A minibinder for a fission yeast alcohol dehydrogenase-like protein

The starting design is an 86-residue, three-helix minibinder against zinc-type alcohol dehydrogenase-like protein PB24D3.08c of Schizosaccharomyces pombe.

Starting design: SDLEGLSPSMRKMVENLQKGLDALEEQTKAVEAGKGDLTDLAKTVYQAWQAQQNPVLNELFGKRVNRLAKRFFELKRREEEAKAKQ

Target: MVSNNAVIIKKYLDSTAGYPVIGEHLAFEKREFDLENAQVDEETPVLLKNIYTSVDPYLRMRMQSPKHASYIPPLELGKPFYNSTVAKVVKSTLDQYKPGMDVVFVSGWEEYTFVSKQALGFLQPINNPYKLPLIDFVGSLGMPSQTAYCGLKHIGKPKAGETIYISAASGAVGQMAGQLAKAMGLHVVGSVGSDEKFKICLDSGYDSVFNYKKESPFKALPRLCPKGIDIYFENVGGETMDAVLENMNLQGRIIFCGAISQYNNPNPYRVKNLGMVLVKSLTIQGFIVANILPQYQEQYFEEMPKLIAEGKIKYKCDVYDGLESAPEAFIGMLQGKNSGKTIVKIADE

Modelled complex:
């Protein structure tokens, strides 16, 4: 007998406001499991041991009552949460999924998960030629690094010695973009919304960082970018764009990834310096990763794992040890208390 | 086929997802006919929803995934109505 502990949903949330309450809406549950005698068969051909599971904000949406309009299936009361997980095959009836194989699957917040024959098409083998820690397959090789890589390669087109400015530098994309830019030989300047975020950026290899809530970008960018700005990675929007346009070099490139400060602003900032696009022959290009990733997929999966293996790129994960910590990890992430990507370690590799 | 320009690993992912969606279609039909577990179907629909977070897979399969999810939500609605009558 081994444990198969789980985190279960006990009660739905009534509204979009407020946070789940441990013991009321979700709880850790101790469960026993007879692993030695567990059977796989034609209907449930694979048994997984879960290693790391992702904790994502949209799980809160899945805790809402099924009576709400939704395009995401709700969690089932009395059942475990489930989300993207790195796992290891421990039993299988199928040659393509041999015991010992590492996989990604949407597994339960539990220690062991059976895979039904209906779900086999979603069981993804991990190819790990650089022998990275398994956590990277729900962390560093995810959407943020794909976004940063594709934006820099396709739009930024960096040359060593150029200067890049990255807004929202402490975010998931900003941390990856900064490290990639540094690895490409750029001078890397970032901005954040609070002083406590400076360390994360400096640890990511940023050459300098400023707090845009305490120092105007119009003052900070000439000071920190004395040779001008060749590449701007836009995540925030607003008056920062005008300050960037004043300080960009000829033929500069703007990677338009987002404008988070403007999306819900009742008084959106009106960009005034668009004439600089003409005067300086600038490129501004937005992108959806889906439209670009196919062109860069082989380069990405060759270069990024190698940079990570060489220690040139580090991805900050907020790792909680054990399933018992998962409710606190989830609520803390919703409250903005996390330091990087929130991940729960369920078992040793 | 229409998979030209994809790496071998991405082509394999696309082929696996096609099989997964075909199986999800069969599972959905079984539950609609009263011959399956709605909780198991919910998990498989969420598997498909998670797969389409990959941008290439979303472009290829997002509409199909959304149609299957709508069928699931109709089944869930019928289940909730049946519970209310008890």

Helix 1 lies against target Gln118, Phe122 and Gln297. Helix 2 crosses the strands bearing target Tyr82 and Val106, while helix 3 reaches from target Ala290 to the loop around target Pro73. All structures and shifts in binding here are computed, not measured.

Each step alters the best design so far, called the parent. Residues belong to the binder unless marked as the target's.

1. Problem: Gly20 in helix 1 grazes target Gln118, Gly121 and Phe122, and Phe73 in helix 3 covers target Ser70 through Pro73. If I introduce p.Gly20Met/p.Phe73Met, does predicted binding go down? Solution: Yes, it drops sharply, and the binder cannot be placed reliably. Crowding at position 20, loss of the ring at 73, or both could be responsible.

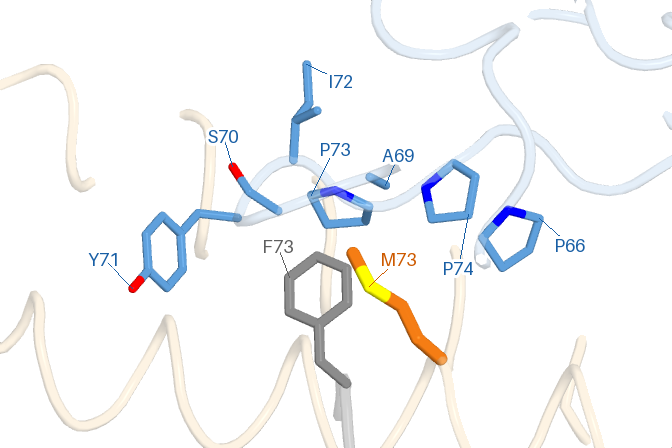
The p.Phe73Met change beside target Ser70 through Pro73, with the old side chain gray, the new one orange and target residues blue. In every panel, a dashed line is a polar contact in that particular model; the text goes by what most predictions agree on, which may be fewer bonds.

2. Problem: Gln47 in helix 2 touches target Phe105, Val106 and Phe122 and hydrogen-bonds to that valine's backbone. Does p.Gln47Ile make a better or a worse binder? Solution: A far worse one, by prediction, with no dependable placement. Isoleucine cannot supply the hydrogen bond, a plausible cause.

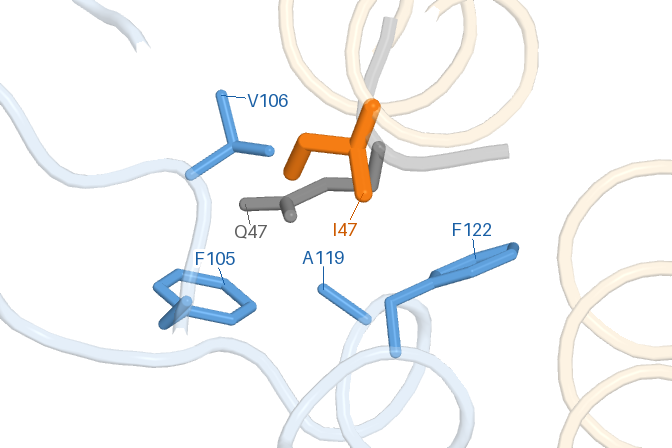
The p.Gln47Ile change beside target Phe105, Val106 and Phe122.

3. Problem: Would p.Phe73Leu, replacing the ring that lies over target Ser70 through Pro73, compromise the binder's hold? Solution: Yes, the hold is expected to weaken, and the binder's position becomes uncertain. Leucine is also hydrophobic, so this loop may prefer a broad, flat partner.

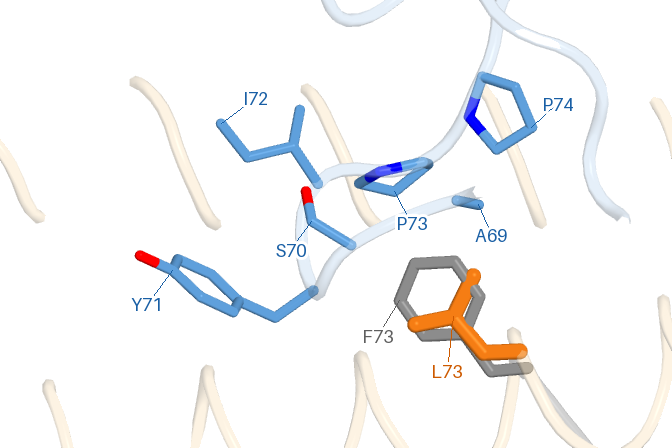
The p.Phe73Leu change with target Ala69 through Pro74.

4. Problem: In helix 3, Glu59 has no lasting partner, while Lys76 touches target Pro66 and forms a salt bridge with target Glu76. Suppose someone swaps in p.Glu59Lys/p.Lys76Tyr. Is that an upgrade? Solution: Yes, a predicted upgrade, and both changes join the parent. Lys59 brushes target Ala290 and Asn291, and Tyr76 rests against target Pro66 and Pro74. Aromatic rings often suit prolines, though this step cannot apportion the credit.

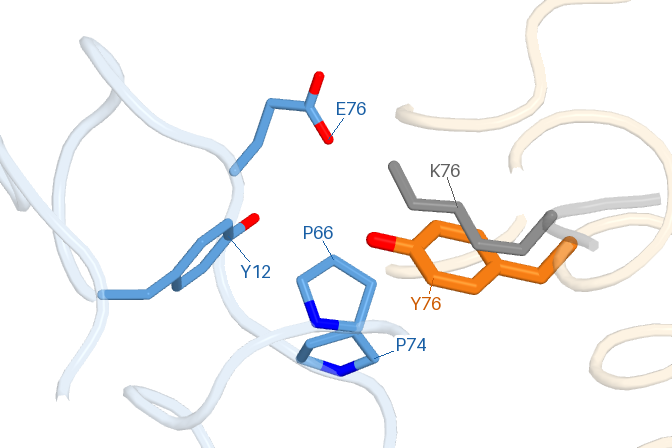
The p.Lys76Tyr change with target Pro66, Pro74 and Glu76.

5. Problem: Ala23 in helix 1 meets target Gln118, and Lys43 in helix 2 lies against target Tyr82. Does modelled binding fall with p.Ala23Trp/p.Lys43Asp? Solution: Yes, steeply, and no trustworthy arrangement emerges. Tryptophan may be too bulky, or aspartate too short and polar for the tyrosine ring.

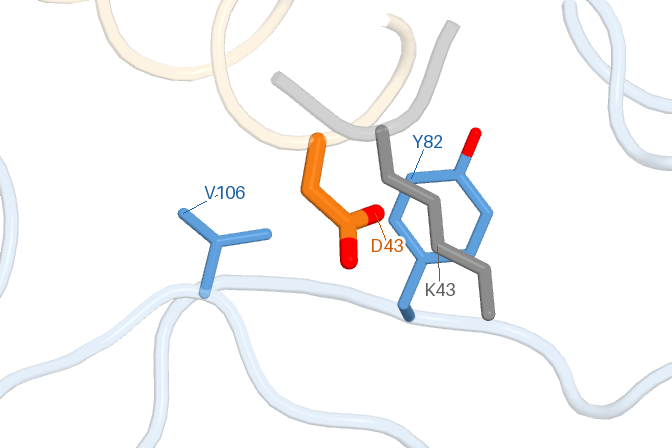
The p.Lys43Asp change, laid onto the parent's pose, near target Tyr82 and Val106.

6. Problem: Thr39 in helix 2 touches target Glu76. Is the binder better or worse with p.Thr39Phe? Solution: It is predicted to be far better and becomes the parent. Phe39 keeps that contact and adds target Leu75, probably burying more nonpolar surface. The gain comes despite Asp37 now sitting near the similarly charged target Glu76.

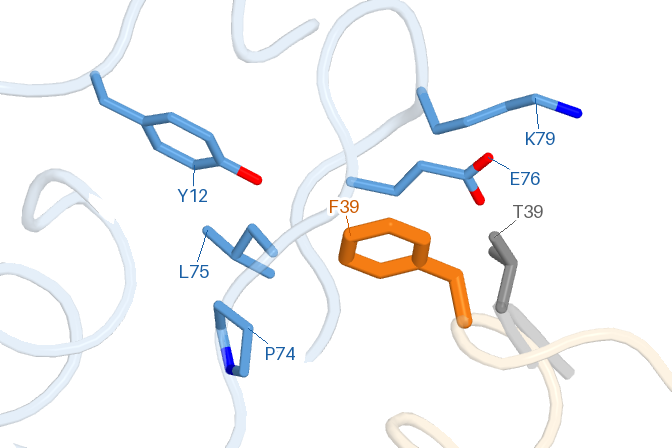
The p.Thr39Phe change beside target Pro74, Leu75 and Glu76.

7. Problem: Gly20 only skims target Gln118, Gly121 and Phe122. Would p.Gly20Glu loosen the hold? Solution: Yes, severely in the prediction, which leaves the binding geometry unresolved. Helix 1 may pass too close to the target here to admit a long side chain, whether glutamate or the methionine of step 1.

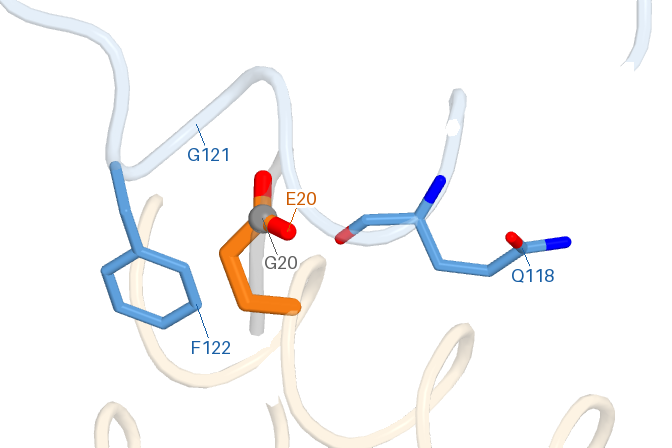
The p.Gly20Glu change facing target Gln118, Gly121 and Phe122.

8. Problem: Phe39 spans target Leu75 and Glu76. Would swapping in p.Phe39Leu be an upgrade? Solution: No, a computed downgrade. Leu39 reaches only target Glu76, and Tyr46 loses touch with target Tyr58. The smaller side chain apparently cannot cover the same stretch of loop.

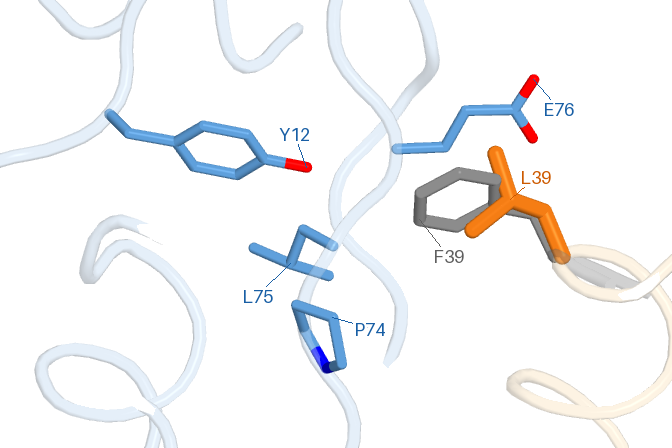
The p.Phe39Leu change beside target Leu75 and Glu76.

9. Problem: Gln47 still sits among target Phe105, Val106 and Phe122, bonded to the valine's backbone. If I introduce p.Gln47Ile into the present parent, does binding go down? Solution: Yes, predicted binding drops, though less drastically than in step 2. Ile47 keeps these neighbors but lacks the hydrogen bond, and Thr44 parts from target Phe122. Nonpolar contact seems a poor substitute for that bond.

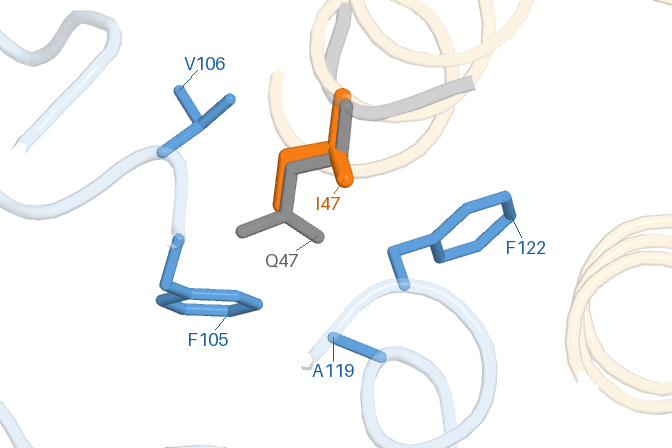
The p.Gln47Ile change among target Phe105, Val106, Ala119 and Phe122.

10. Problem: Lys43 leans on target Tyr82. Does p.Lys43Ile give a better or a worse binder? Solution: A worse one, as modelled. Ile43 touches the same tyrosine, so the contacts do not explain the loss.

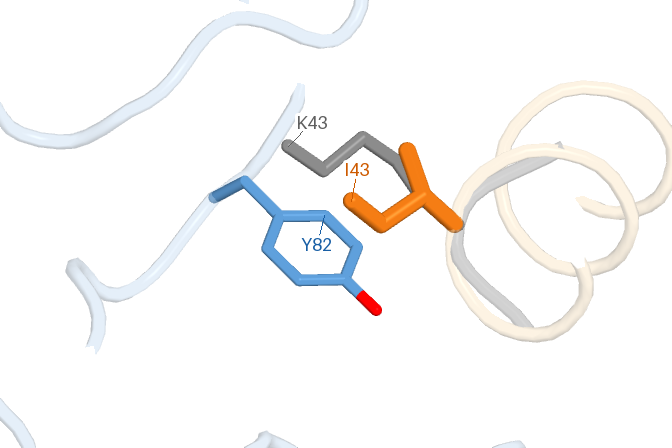
The p.Lys43Ile change next to target Tyr82.

11. Problem: Trp49 in helix 2 presses against target Tyr58 and Ile72. Is p.Trp49His likely to compromise the hold? Solution: Yes, a weaker hold is predicted. His49 merely brushes target Tyr71, Gln50 loses its hydrogen bond to target Asn83, and Tyr76 and Glu80 lose target Pro74 and Pro66, respectively. The smaller, more polar ring probably underfills the site.

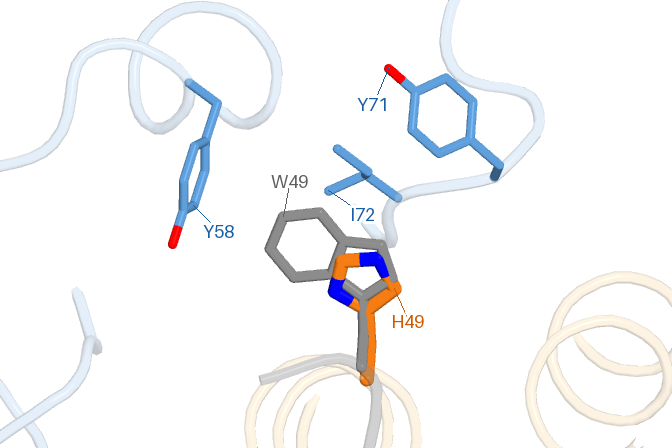
The p.Trp49His change with target Tyr58, Tyr71 and Ile72.

12. Problem: In this parent, Lys59 touches target Ala290 and hydrogen-bonds to target Asn291, while Tyr76 meets target Pro66 and Pro74. Is p.Lys59Asn/p.Tyr76Lys an upgrade? Solution: No, a large predicted downgrade. Asn59 finds no stable partner. Lys76 regains the salt bridge to target Glu76 but misses target Pro74, and Phe39 trades target Leu75 for target Lys79. Either change could contribute.

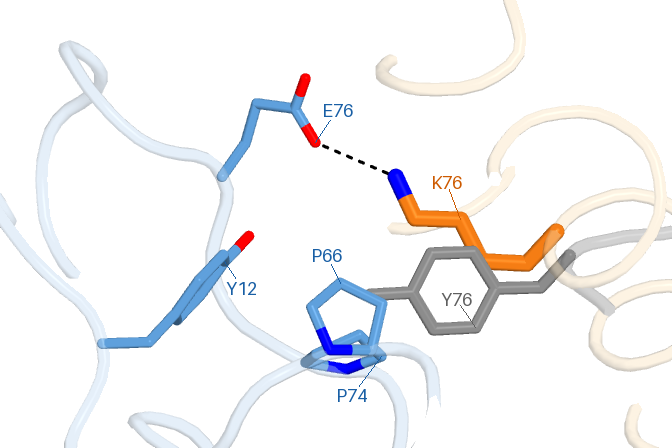
The p.Tyr76Lys change with target Pro66, Pro74 and Glu76.

13. Problem: Gly5, in the loop before helix 1, grazes target Pro294. Does binding decline with p.Gly5Ile? Solution: No, computed binding rises, and this variant becomes the parent. Ile5 makes no consistent contact with the target, so the interface offers no explanation. Replacing glycine might stiffen the loop.

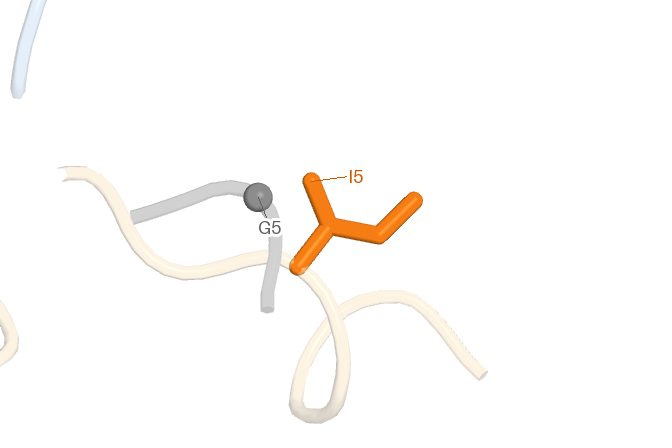
The p.Gly5Ile change, with no target residue near enough to draw.

14. Problem: Phe39 contacts target Leu75 and Glu76, and Trp49 contacts target Tyr58 and Ile72. Is the binder better or worse with p.Phe39Ile/p.Trp49Tyr? Solution: Much worse, by prediction. Ile39 loses target Leu75. Tyr49 shifts onto target Tyr71 and Pro73, hydrogen-bonding to the former's backbone, and Gln50 gains a bond to target Ser84. The new bonds apparently cannot offset the lost nonpolar contacts, though neither change is isolated.

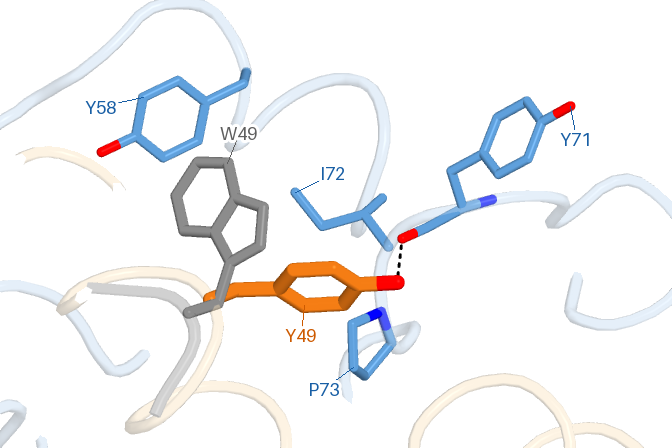
The p.Trp49Tyr change with target Tyr58, Tyr71, Ile72 and Pro73.

15. Problem: Met10 in helix 1 lies along target Gln297. Would p.Met10Gln weaken the hold? Solution: Yes, the modelled hold weakens greatly. Gln10 keeps the contact and even adds a hydrogen bond to the same residue, so the contacts leave the drop unexplained. Stripping water from the polar amide may cost more than the bond returns.

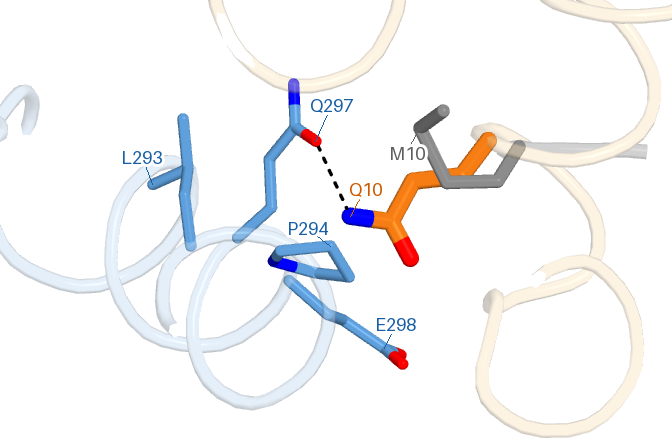
The p.Met10Gln change near target Leu293, Pro294, Gln297 and Glu298.

16. Problem: Tyr76 rests on target Pro66 and Pro74. Suppose someone swaps in p.Tyr76Lys alone. Is that an upgrade? Solution: No, a predicted downgrade. Lys76 pairs with target Glu76 but gives up target Pro74, while Phe39 loses target Leu75 and Leu21 loses target Phe122. The ring appears worth more than the salt bridge. The larger drop in step 12 suggests that position 59 also matters, although the parents differ.

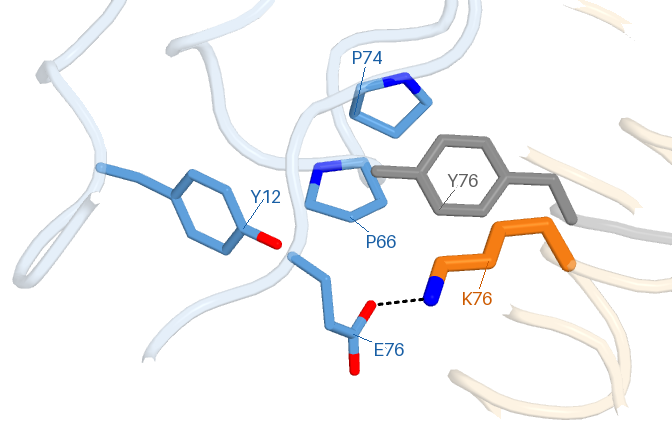
The p.Tyr76Lys change among target Tyr12, Pro66, Pro74 and Glu76.

17. Problem: Met10 touches target Gln297, and Tyr76 touches target Pro66 and Pro74. If I introduce p.Met10Gln/p.Tyr76Phe, does binding go down? Solution: Yes, it is predicted to fall sharply. Gln10 hydrogen-bonds to target Gln297 and Phe76 retains both prolines, but Trp49, Gln50 and Pro55 lose their links to target Tyr58, Asn83 and Val289, respectively. Gln10 alone produces a large drop in step 15, so the effect of removing the tyrosine hydroxyl remains unknown.

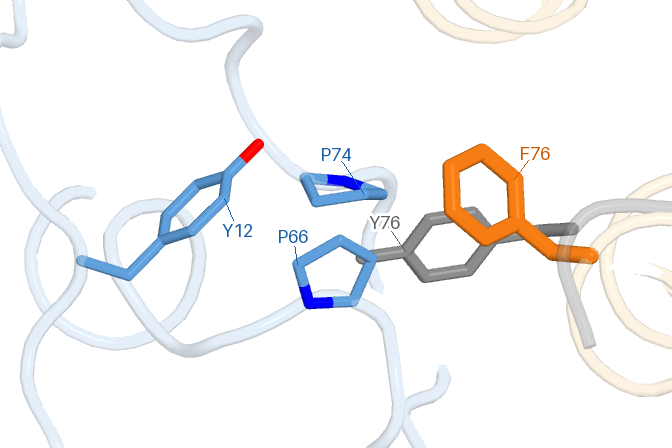
The p.Tyr76Phe change with target Tyr12, Pro66 and Pro74.

The best design overall comes from step 13. It carries p.Gly5Ile/p.Thr39Phe/p.Glu59Lys/p.Lys76Tyr, has a confidently modelled interface and is predicted to bind far better than the start.

Final design: SDLEILSPSMRKMVENLQKGLDALEEQTKAVEAGKGDLFDLAKTVYQAWQAQQNPVLNKLFGKRVNRLAKRFFELYRREEEAKAKQ

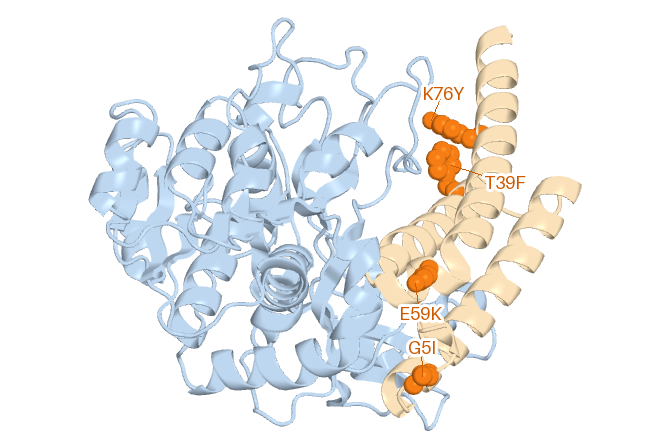
The whole final complex, with the target pale blue, the binder pale orange and side chains that differ from the start as orange spheres.

For this target, the predictions favor aromatic side chains along the loop from target Pro66 to Glu76: Phe39 on target Leu75, Trp49 between target Tyr58 and Ile72, Phe73 over target Ser70 through Pro73, and Tyr76 against target Pro66 and Pro74. At the strands they favor Gln47, which bonds to the backbone of target Val106, and Lys43 against target Tyr82. Tyr46 and Gln50 hydrogen-bond to target Asn83, but no step tests them.

Elsewhere, the predictions prefer tiny Gly20, nonpolar Met10 and, for unclear reasons, Ile5, while Lys59 has support only from paired changes. They argue against shrinking the aromatic residues, putting a long side chain at position 20, or giving up nonpolar contact merely to gain a hydrogen bond or salt bridge.